User: How does this starting antibody Fv sit on its target, the Rab-GAP TBC domain of zebrafish protein broad-minded?

Target: YVEMLLKAEVPLVFSAFRMSGFTPSQICVQWLGQCFWNYLDWPEICQYVTTCVIMGPDYQVYMCVSALRHLQQDILQHTQTQDLQVFLKEEPIQGFRVSNYLEYMEGLERSYR

Starting design: VH: QVQLQESGPGLVKPSETLSLTCTVSGFSVSSYNLHWVRQAPGKGLEWLGVIYSSGNTYYNTPFTSRLTISVDTSKNQFSLKLSSVTAADTAVYYCARRHRTYLDHWGQGTLVTVSS VL: EIVLTQSPDFQSVTPKEKVTITCRASQSVRKYVHWYQQKPDQSPKLLIKHASKLESGIPSRFSGSGSGTDFTLTINSLEAEDAATYYCQQAYSSLPTFGQGTKLEIK

Predicted complex (target, then binder):
């Protein structure tokens, strides 16, 4: 479950969500429901889909944790509920590359199944 | 008060490495995504690359083999190295801070001339 | 790469006139266009974000509009201090790009 992974792996981000009242599950449902359309560049969407097909559907959760890790400092600058929710729901996730986080996601799989 | 200031040699010989440093105040380099943009004399703005607060970098396509952006958190600085320069690399170089997706604060800019 | 094409490249304008600058993207960038003002011998300054939102401290004579591929910057009553070059920037993709710029001069 994404909240448990986030608490363990990105505790400052987990605390920011808790303080804001916006939940990690809310943004993950939106990102995954759109296959990151309008959040990632097209080649990265293709890489995301390919990774999930090859490595398994749990990599959808690992992608969300990795994206939140990528955005950590941006998230910490938006501690109010309206600001954090608007930032995560509306803005692109610039500069995220699946290749930069593939080893990290493999580590999450080993540690958490 | 947020400030960014570029520094480095104003003259670089062809084929050598252009090296610039941006010194920042009013914020930590570890808390923001940090960009380099250049402007050839009389020309428009050209985005070069970014270093994300995660440490990851993203470079504009023509510069991927020549450009390195790095950060020094102990000095609150980030830097640019551009290798194998030619006269086409003569430009004013700006460092800038990103907030969300826009560059909200820019340095003063420093002219670097590539000439023998 | 998303190419931004501005129009016009150059315009000589009289104070108090309304000025319109356009920016066209080679593909949809939704609302993620920002506008920058660069006065002579100065660094760029953020003017408008997300197509239509004024940055804090920017005079209300500046406005922006647009979505998708077509964007407009408007100066409703030009002042002499507005002589500058204006750039649009797309921030939809991870590779941000700038338009070629529009230079405004005072007649």
């Amino acid at each position: 479950y994404v909240e448990m992974l986030l608490k363990a792996e990105v505790p400052l981000v987990f605390s920011a969500f808790r303080m804001s009242g916006f939940t990690p599950s809310q943004i993950c449902v939106q990102w995954l429901g759109q296959c990151f359309w309008n959040y990632l560049d097209w080649p990265e969407i293709c890489q995301y889909v390919t990774t999930c097909v090859i490595m398994g559907p749990d990599y959808q959760v690992y992608m969300c944790v990795s994206a939140l890790r990528h955005l950590q400092q941006d998230i910490l600058q938006h501690t109010q509920t309206q600001d954090l929710q608007v930032f995560l729901k509306e803005e692109p996730i610039q500069g995220f590359r699946v290749s930069n986080y593939l080893e990290y996601m493999e580590g999450l799989e080993r540690s958490y199944r | 008060q947020v400030q960014l200031q570029e520094s480095g040699p104003g003259l670089v010989k062809p084929s050598e490495t252009l090296s610039l440093t941006c010194t920042v105040s009013g914020f930590s380099v570890s808390s923001y995504n940090l960009h380099w943009v250049r402007q050839a004399p009389g020309k428009g703005l050209e985005w070069l690359g970014v270093i994300y607060s995660s440490g990851n970098t993203y470079y504009n396509t023509p510069f991927t083999s020549r450009l390195t952006i790095s950060v020094d958190t102990s000095k609150n600085q980030f830097s640019l190295k551009l290798s194998s320069v030619t006269a086409a690399d003569t430009a004013v170089y700006y460092c800038a801070r990103r907030h969300r997706t826009y560059l909200d604060h820019w340095g003063q800019g420093t002219l670097v001339t590539v000439s023998s | 790469e998303i190419v931004l094409t501005q129009s016009p490249d150059f315009q000589s304008v009289t104070p108090k006139e309304k000025v319109t600058i356009t920016c066209r993207a080679s593909q949809s960038v939704r609302k993620y266009v920002h506008w920058y003002q660069q006065k002579p011998d100065q660094s760029p300054k953020l003017l408008i974000k997300h197509a239509s939102k004024l940055e804090s401290g920017i005079p209300s004579r500046f406005s922006g509009s647009g979505s998708g591929t077509d964007f407009t910057l408007t100066i409703n009553s030009l002042e002499a201090e507005d002589a500058a070059t204006y750039y649009c920037q797309q921030a939809y993709s991870s590779l941000p790009t700038f338009g070629q710029g529009t230079k405004l001069e005072i007649k």

Expert: VH N33 and R98 engage target D74 on a helix, while VH Y52 and Y58 lie along the target loop spanning Q94 to R97. VH R100 and VL K31 form salt bridges with target E91 and E90, respectively, and VL S94 hydrogen-bonds to target D41 and G95. Numbering runs sequentially along each chain. All structures and outcomes here are computed predictions, so experiments might disagree.

User: With that as the template, what does VH S31T/Y58D do?

Expert: The design ranks about the same, so the template stays. VH D58 trades the ring's contact with target G95 and R97 for a salt bridge to R97. VH T31 keeps its backbone bond to target Q77 and adds contact with Q73. Elsewhere, VH R98 loses its salt bridge to target D74. Gains and losses may cancel.

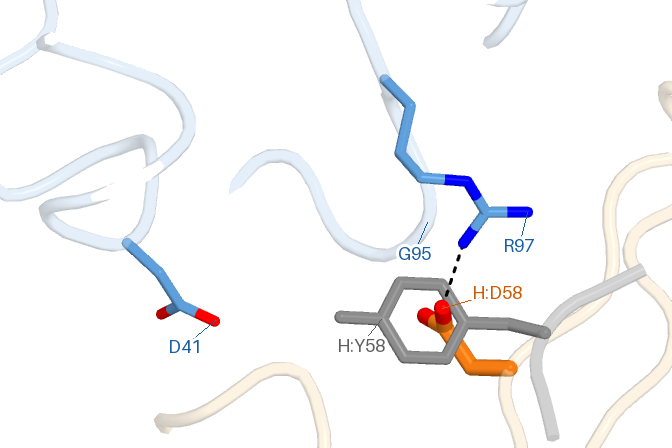
VH Y58D, with the old side chain in gray, the new one in orange and target D41, G95 and R97 in blue. In every panel, a dashed line is a polar contact in that particular model; some don't hold up in repeat predictions, and the text doesn't count them.

User: What about VH S54V/Y58S?

Expert: It ranks far lower. In the template, VH S54 only grazes target H70 and Y101, while VH Y58 rests against G95 and R97. Serine offers neither a ring nor a charge for target R97, which may matter, but the design has no reliable modelled placement to confirm this.

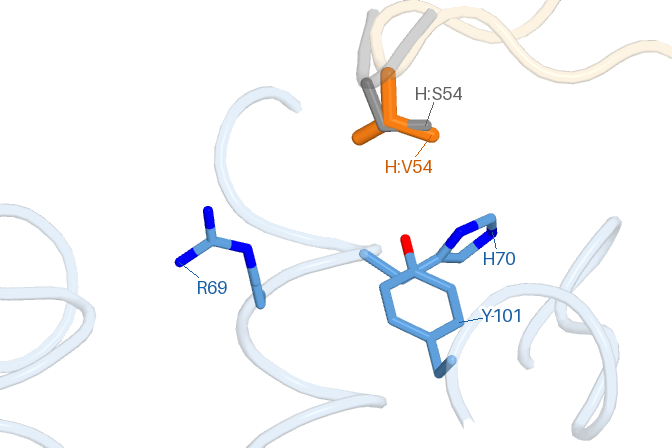
VH S54V beside target R69, H70 and Y101.

User: How does VH N56L/T101Y fare?

Expert: It ranks roughly level and is not kept. VH Y101 fills out the threonine's marginal contacts, lying against target F87, E91, P92 and Q94 and bonding to the loop backbone. VH L56 touches target N100 and Y101 but gives up the hydrogen bond to the latter, and VH N33 loses its bond to target D74. These losses may offset the added packing.

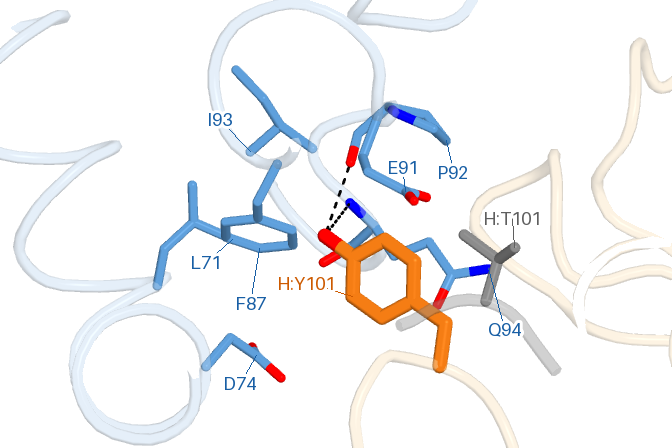
VH T101Y among target L71, D74, F87 and E91 through Q94.

User: And VH Y58W with VL A91G?

Expert: This is expected to be a stronger binder, and it becomes the template. VH W58 still covers target G95 and R97 and adds a hydrogen bond to the G95 backbone. Tryptophan's broad ring and NH donor plausibly suit that exposed backbone. VL G91 keeps its backbone bond to target Q94, while VH R98 loses its salt bridge to target D74. Neither mutation can be credited alone.

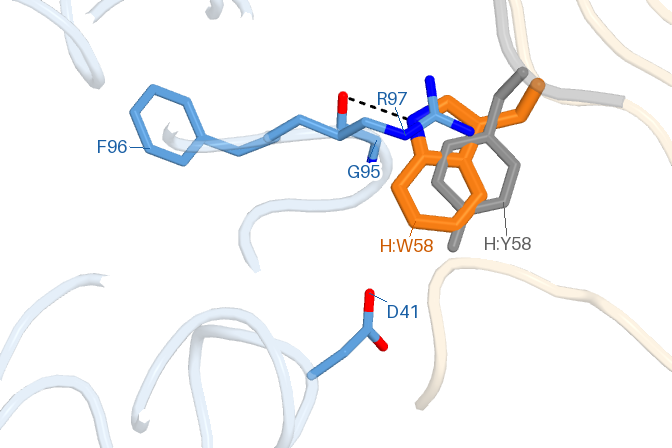
VH Y58W with target D41, G95, F96 and R97.

User: What happens with VH R98Q/H99Y?

Expert: The ranking falls sharply. In the template, VH R98 hydrogen-bonds to target Q94, and VH H99 has no lasting target contact. The mutant cannot be placed with confidence, so contacts do not reveal which mutation is responsible.

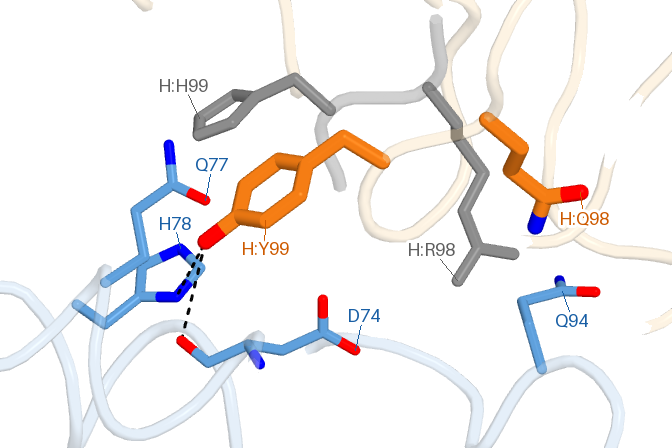
VH R98Q/H99Y near target D74, Q77, H78 and Q94.

User: What does VH W58E/R100L give?

Expert: A much weaker binder is expected. The mutations remove the ring over target G95 and R97, along with the positive charge paired with target E91. Either loss could be costly, though no dependable structure emerges to show the new contacts.

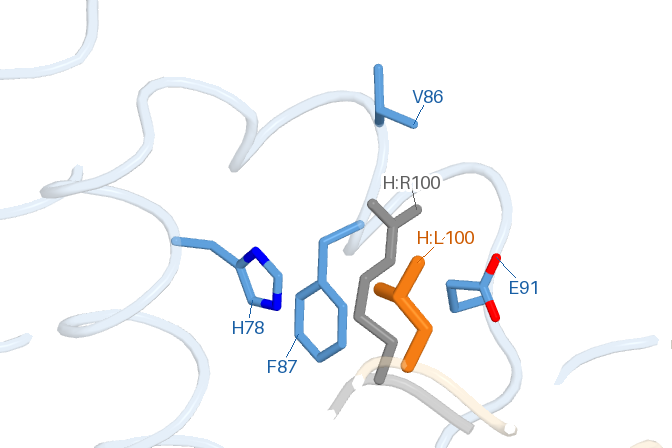
VH R100L beside target H78, V86, F87 and E91.

User: How about VH N33S/W58I?

Expert: It ranks lower. The shorter VH S33 loses the hydrogen bond to target D74. VH I58 still touches target G95 and R97, but its side chain cannot bond to the backbone. VH R98 regains its salt bridge to target D74 while losing its bond to Q94, which apparently does not make up the difference.

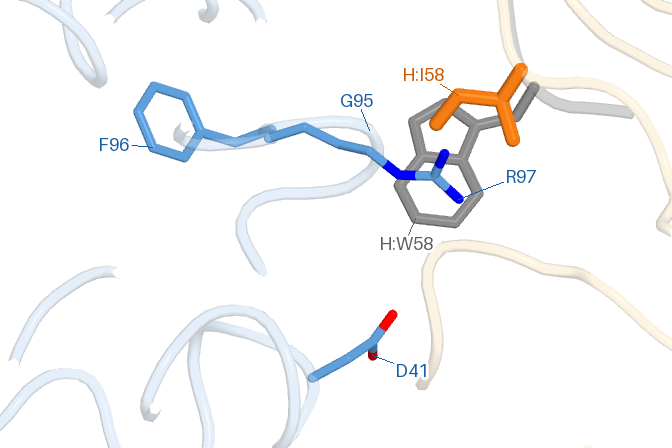
VH W58I with target D41, G95, F96 and R97.

User: And VH N56D with VL R30S?

Expert: This is expected to be a weaker binder. VH D56 hydrogen-bonds to target N100 in place of Y101. VL S30 loses the arginine's contact with target N38 and its bond to the E90 backbone. Serine may simply lack the reach, though the two effects are not separated.

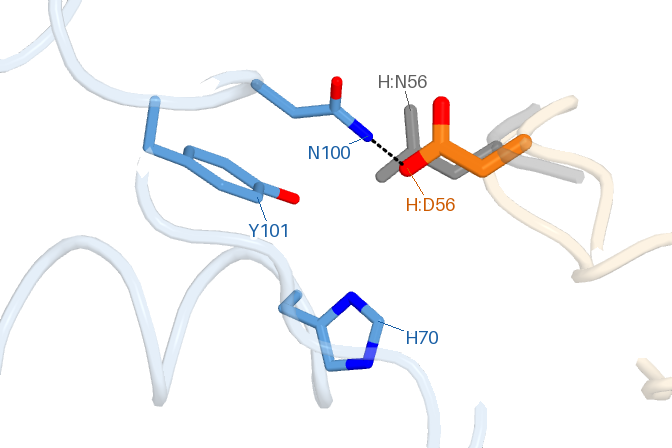
VH N56D near target H70, N100 and Y101.

User: Where does VH N56E/W58N rank?

Expert: Far lower than the template. VH N56 had met target N100 and Y101, and VH W58 had covered G95 and R97. Adding a longer, charged side chain while removing the nearby ring may disrupt this patch, but the modelled arrangement is too uncertain to tell.

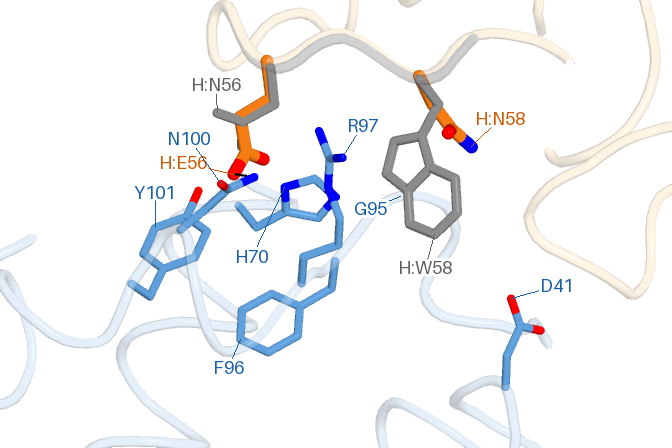
VH N56E/W58N with target D41, H70, G95 through R97, N100 and Y101.

User: What if the pair is VH S30H/W58N?

Expert: That design ranks lower. VH H30 turns a glancing contact with target Q73 into packing and a hydrogen bond. However, VH N58 loses target G95 and scarcely reaches R97, and bonds from VH N33, Y52 and T57 disappear too. This suggests the large ring helps seat its neighbors.

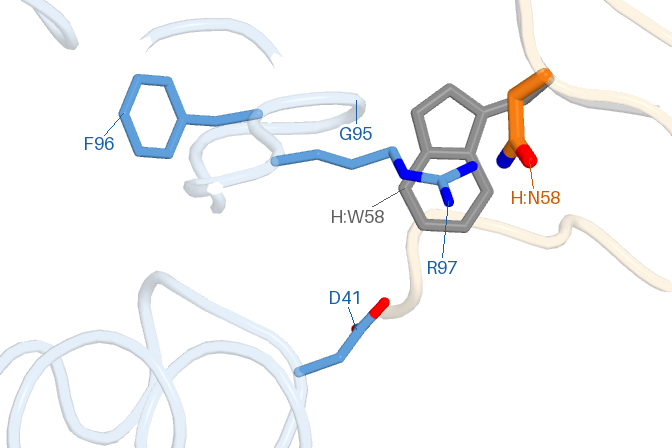
VH W58N beside target D41, G95, F96 and R97.

User: What comes of VH Y32S/R98Q?

Expert: It ranks higher and becomes the template. VH S32 gives up the tyrosine's contact with target Q77, while VH Q98 preserves the hydrogen bond to target Q94 without a charge. VH S31 now meets target Q73, and VH S54 and N56 gain contacts with target H70, although bonds to target G95 and Y101 are lost. VH may settle better against the helix. Since glutamine is tolerated here, H99Y or its pairing with R98Q is the likelier cause of the earlier drop.

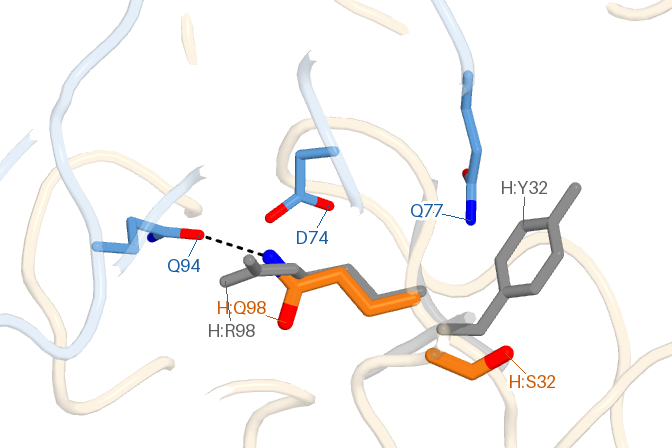
VH Y32S/R98Q near target D74, Q77 and Q94.

User: How does VL R30L/S94Y do?

Expert: It is expected to be a far weaker binder. In the template, VL R30 contacts target N38 and bonds to the E90 backbone, while VL S94 bonds to target D41 and G95. Leucine cannot make arginine's side-chain hydrogen bonds, but without a trustworthy pose the cause stays open.

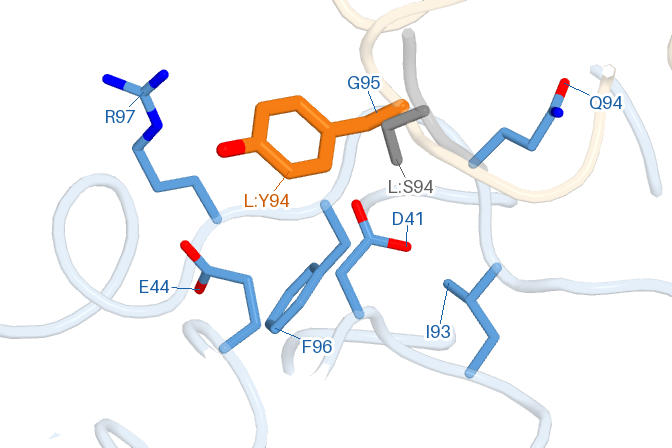
VL S94Y with target D41, E44 and I93 through R97.

User: And VL Y32N/Y92L?

Expert: The ranking is essentially unchanged, and the template stays. VL N32 loses the bond to the target E90 backbone and only brushes E91 and P92. VL L92 loses the bond to target N38, and VL K31 its salt bridge to target E90. The contacts do not explain why this costs so little.

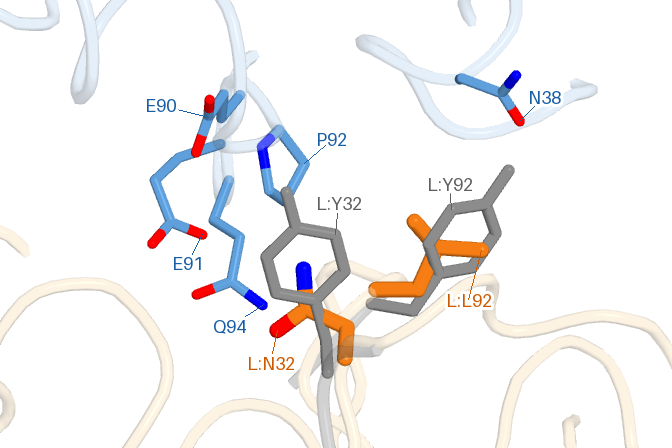
VL Y32N/Y92L beside target N38, E90, E91, P92 and Q94.

User: What about VH S54D with VL S94Y?

Expert: A stronger binder is expected, and both mutations enter the template. VH D54 keeps the serine's contacts with target H70 and adds a hydrogen bond to target Y101, a suitable donor for a carboxylate. VL Y94 retains the backbone bond to target D41 and exchanges the serine's other bonds for one to the F96 backbone. It also spreads across target L40, D41, E44 and Q94 through F96. Either mutation may drive the gain, and R30L now looks the likelier problem in VL R30L/S94Y.

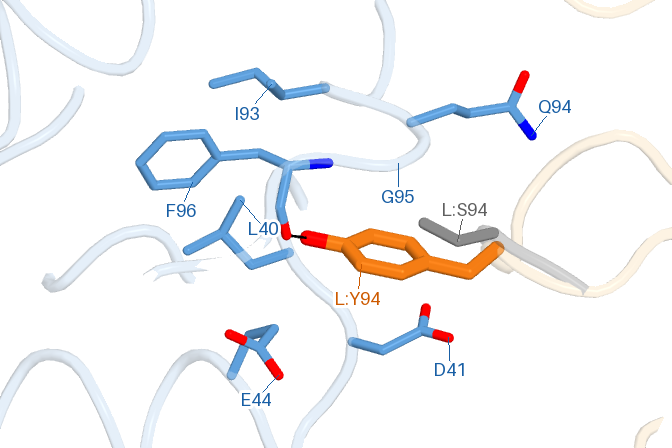
VL S94Y among target L40, D41, E44 and I93 through F96.

User: What does VH S31N with VL P96T change?

Expert: It ranks about even and is not carried forward. VH N31 keeps contact with target Q73, adds Q77 and bonds through its backbone to H78. VL T96, like the proline, makes no persistent target contact. The extra contacts bring no clear predicted benefit.

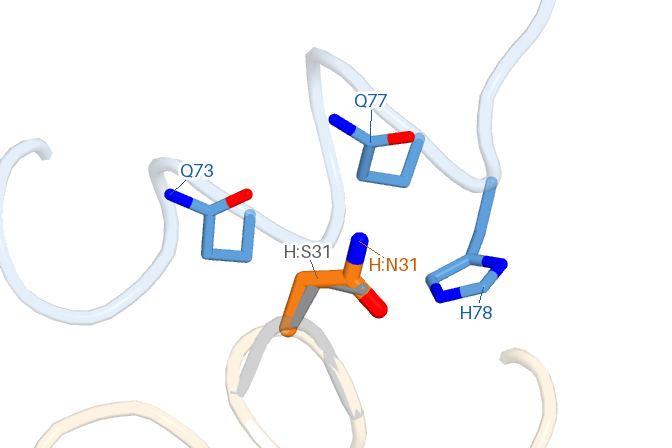
VH S31N near target Q73, Q77 and H78.

User: Which design is best overall?

Expert: The one carrying VH Y32S/S54D/Y58W/R98Q and VL A91G/S94Y. It ranks far higher than the start, and its interface is predicted with confidence.

Final design: VH: QVQLQESGPGLVKPSETLSLTCTVSGFSVSSSNLHWVRQAPGKGLEWLGVIYSDGNTWYNTPFTSRLTISVDTSKNQFSLKLSSVTAADTAVYYCARQHRTYLDHWGQGTLVTVSS VL: EIVLTQSPDFQSVTPKEKVTITCRASQSVRKYVHWYQQKPDQSPKLLIKHASKLESGIPSRFSGSGSGTDFTLTINSLEAEDAATYYCQQGYSYLPTFGQGTKLEIK

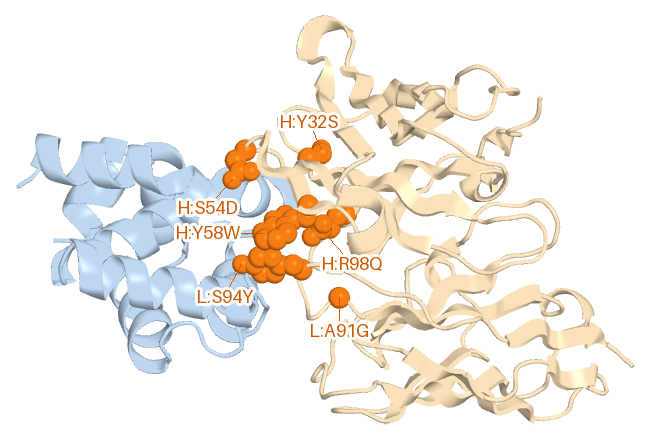
The whole final complex, with the target in pale blue, the binder in pale orange and side chains that differ from the start as orange spheres.

User: So what does this target want from a binder?

Expert: The predictions favor large aromatics that both cover the target loop from Q94 to R97 and hydrogen-bond to its backbone, as VH W58 and VL Y94 do, with VH Y52 packing alongside. Around them, they favor polar partners: VH D54 for target H70 and Y101, VH N33 for target D74, VH N56 for target R97 and N100, and VH Q98 for target Q94. Long basic side chains line the acidic patch, with VH R100 at target D83 and E91, and VL R30 and K31 at target E90. Small residues suffice at VH 32 and VL 91, and the tyrosines at VL 32 and 92 appear replaceable.

Because the mutations come in pairs, single-position preferences remain inferences. The predictions argue against replacing VH W58 with smaller residues, putting an acid at VH 56, or removing the arginines at VH 100 and VL 30. They also suggest caution with VH N33S, S54V and H99Y, and show little reward for new contacts gained at the cost of existing hydrogen bonds.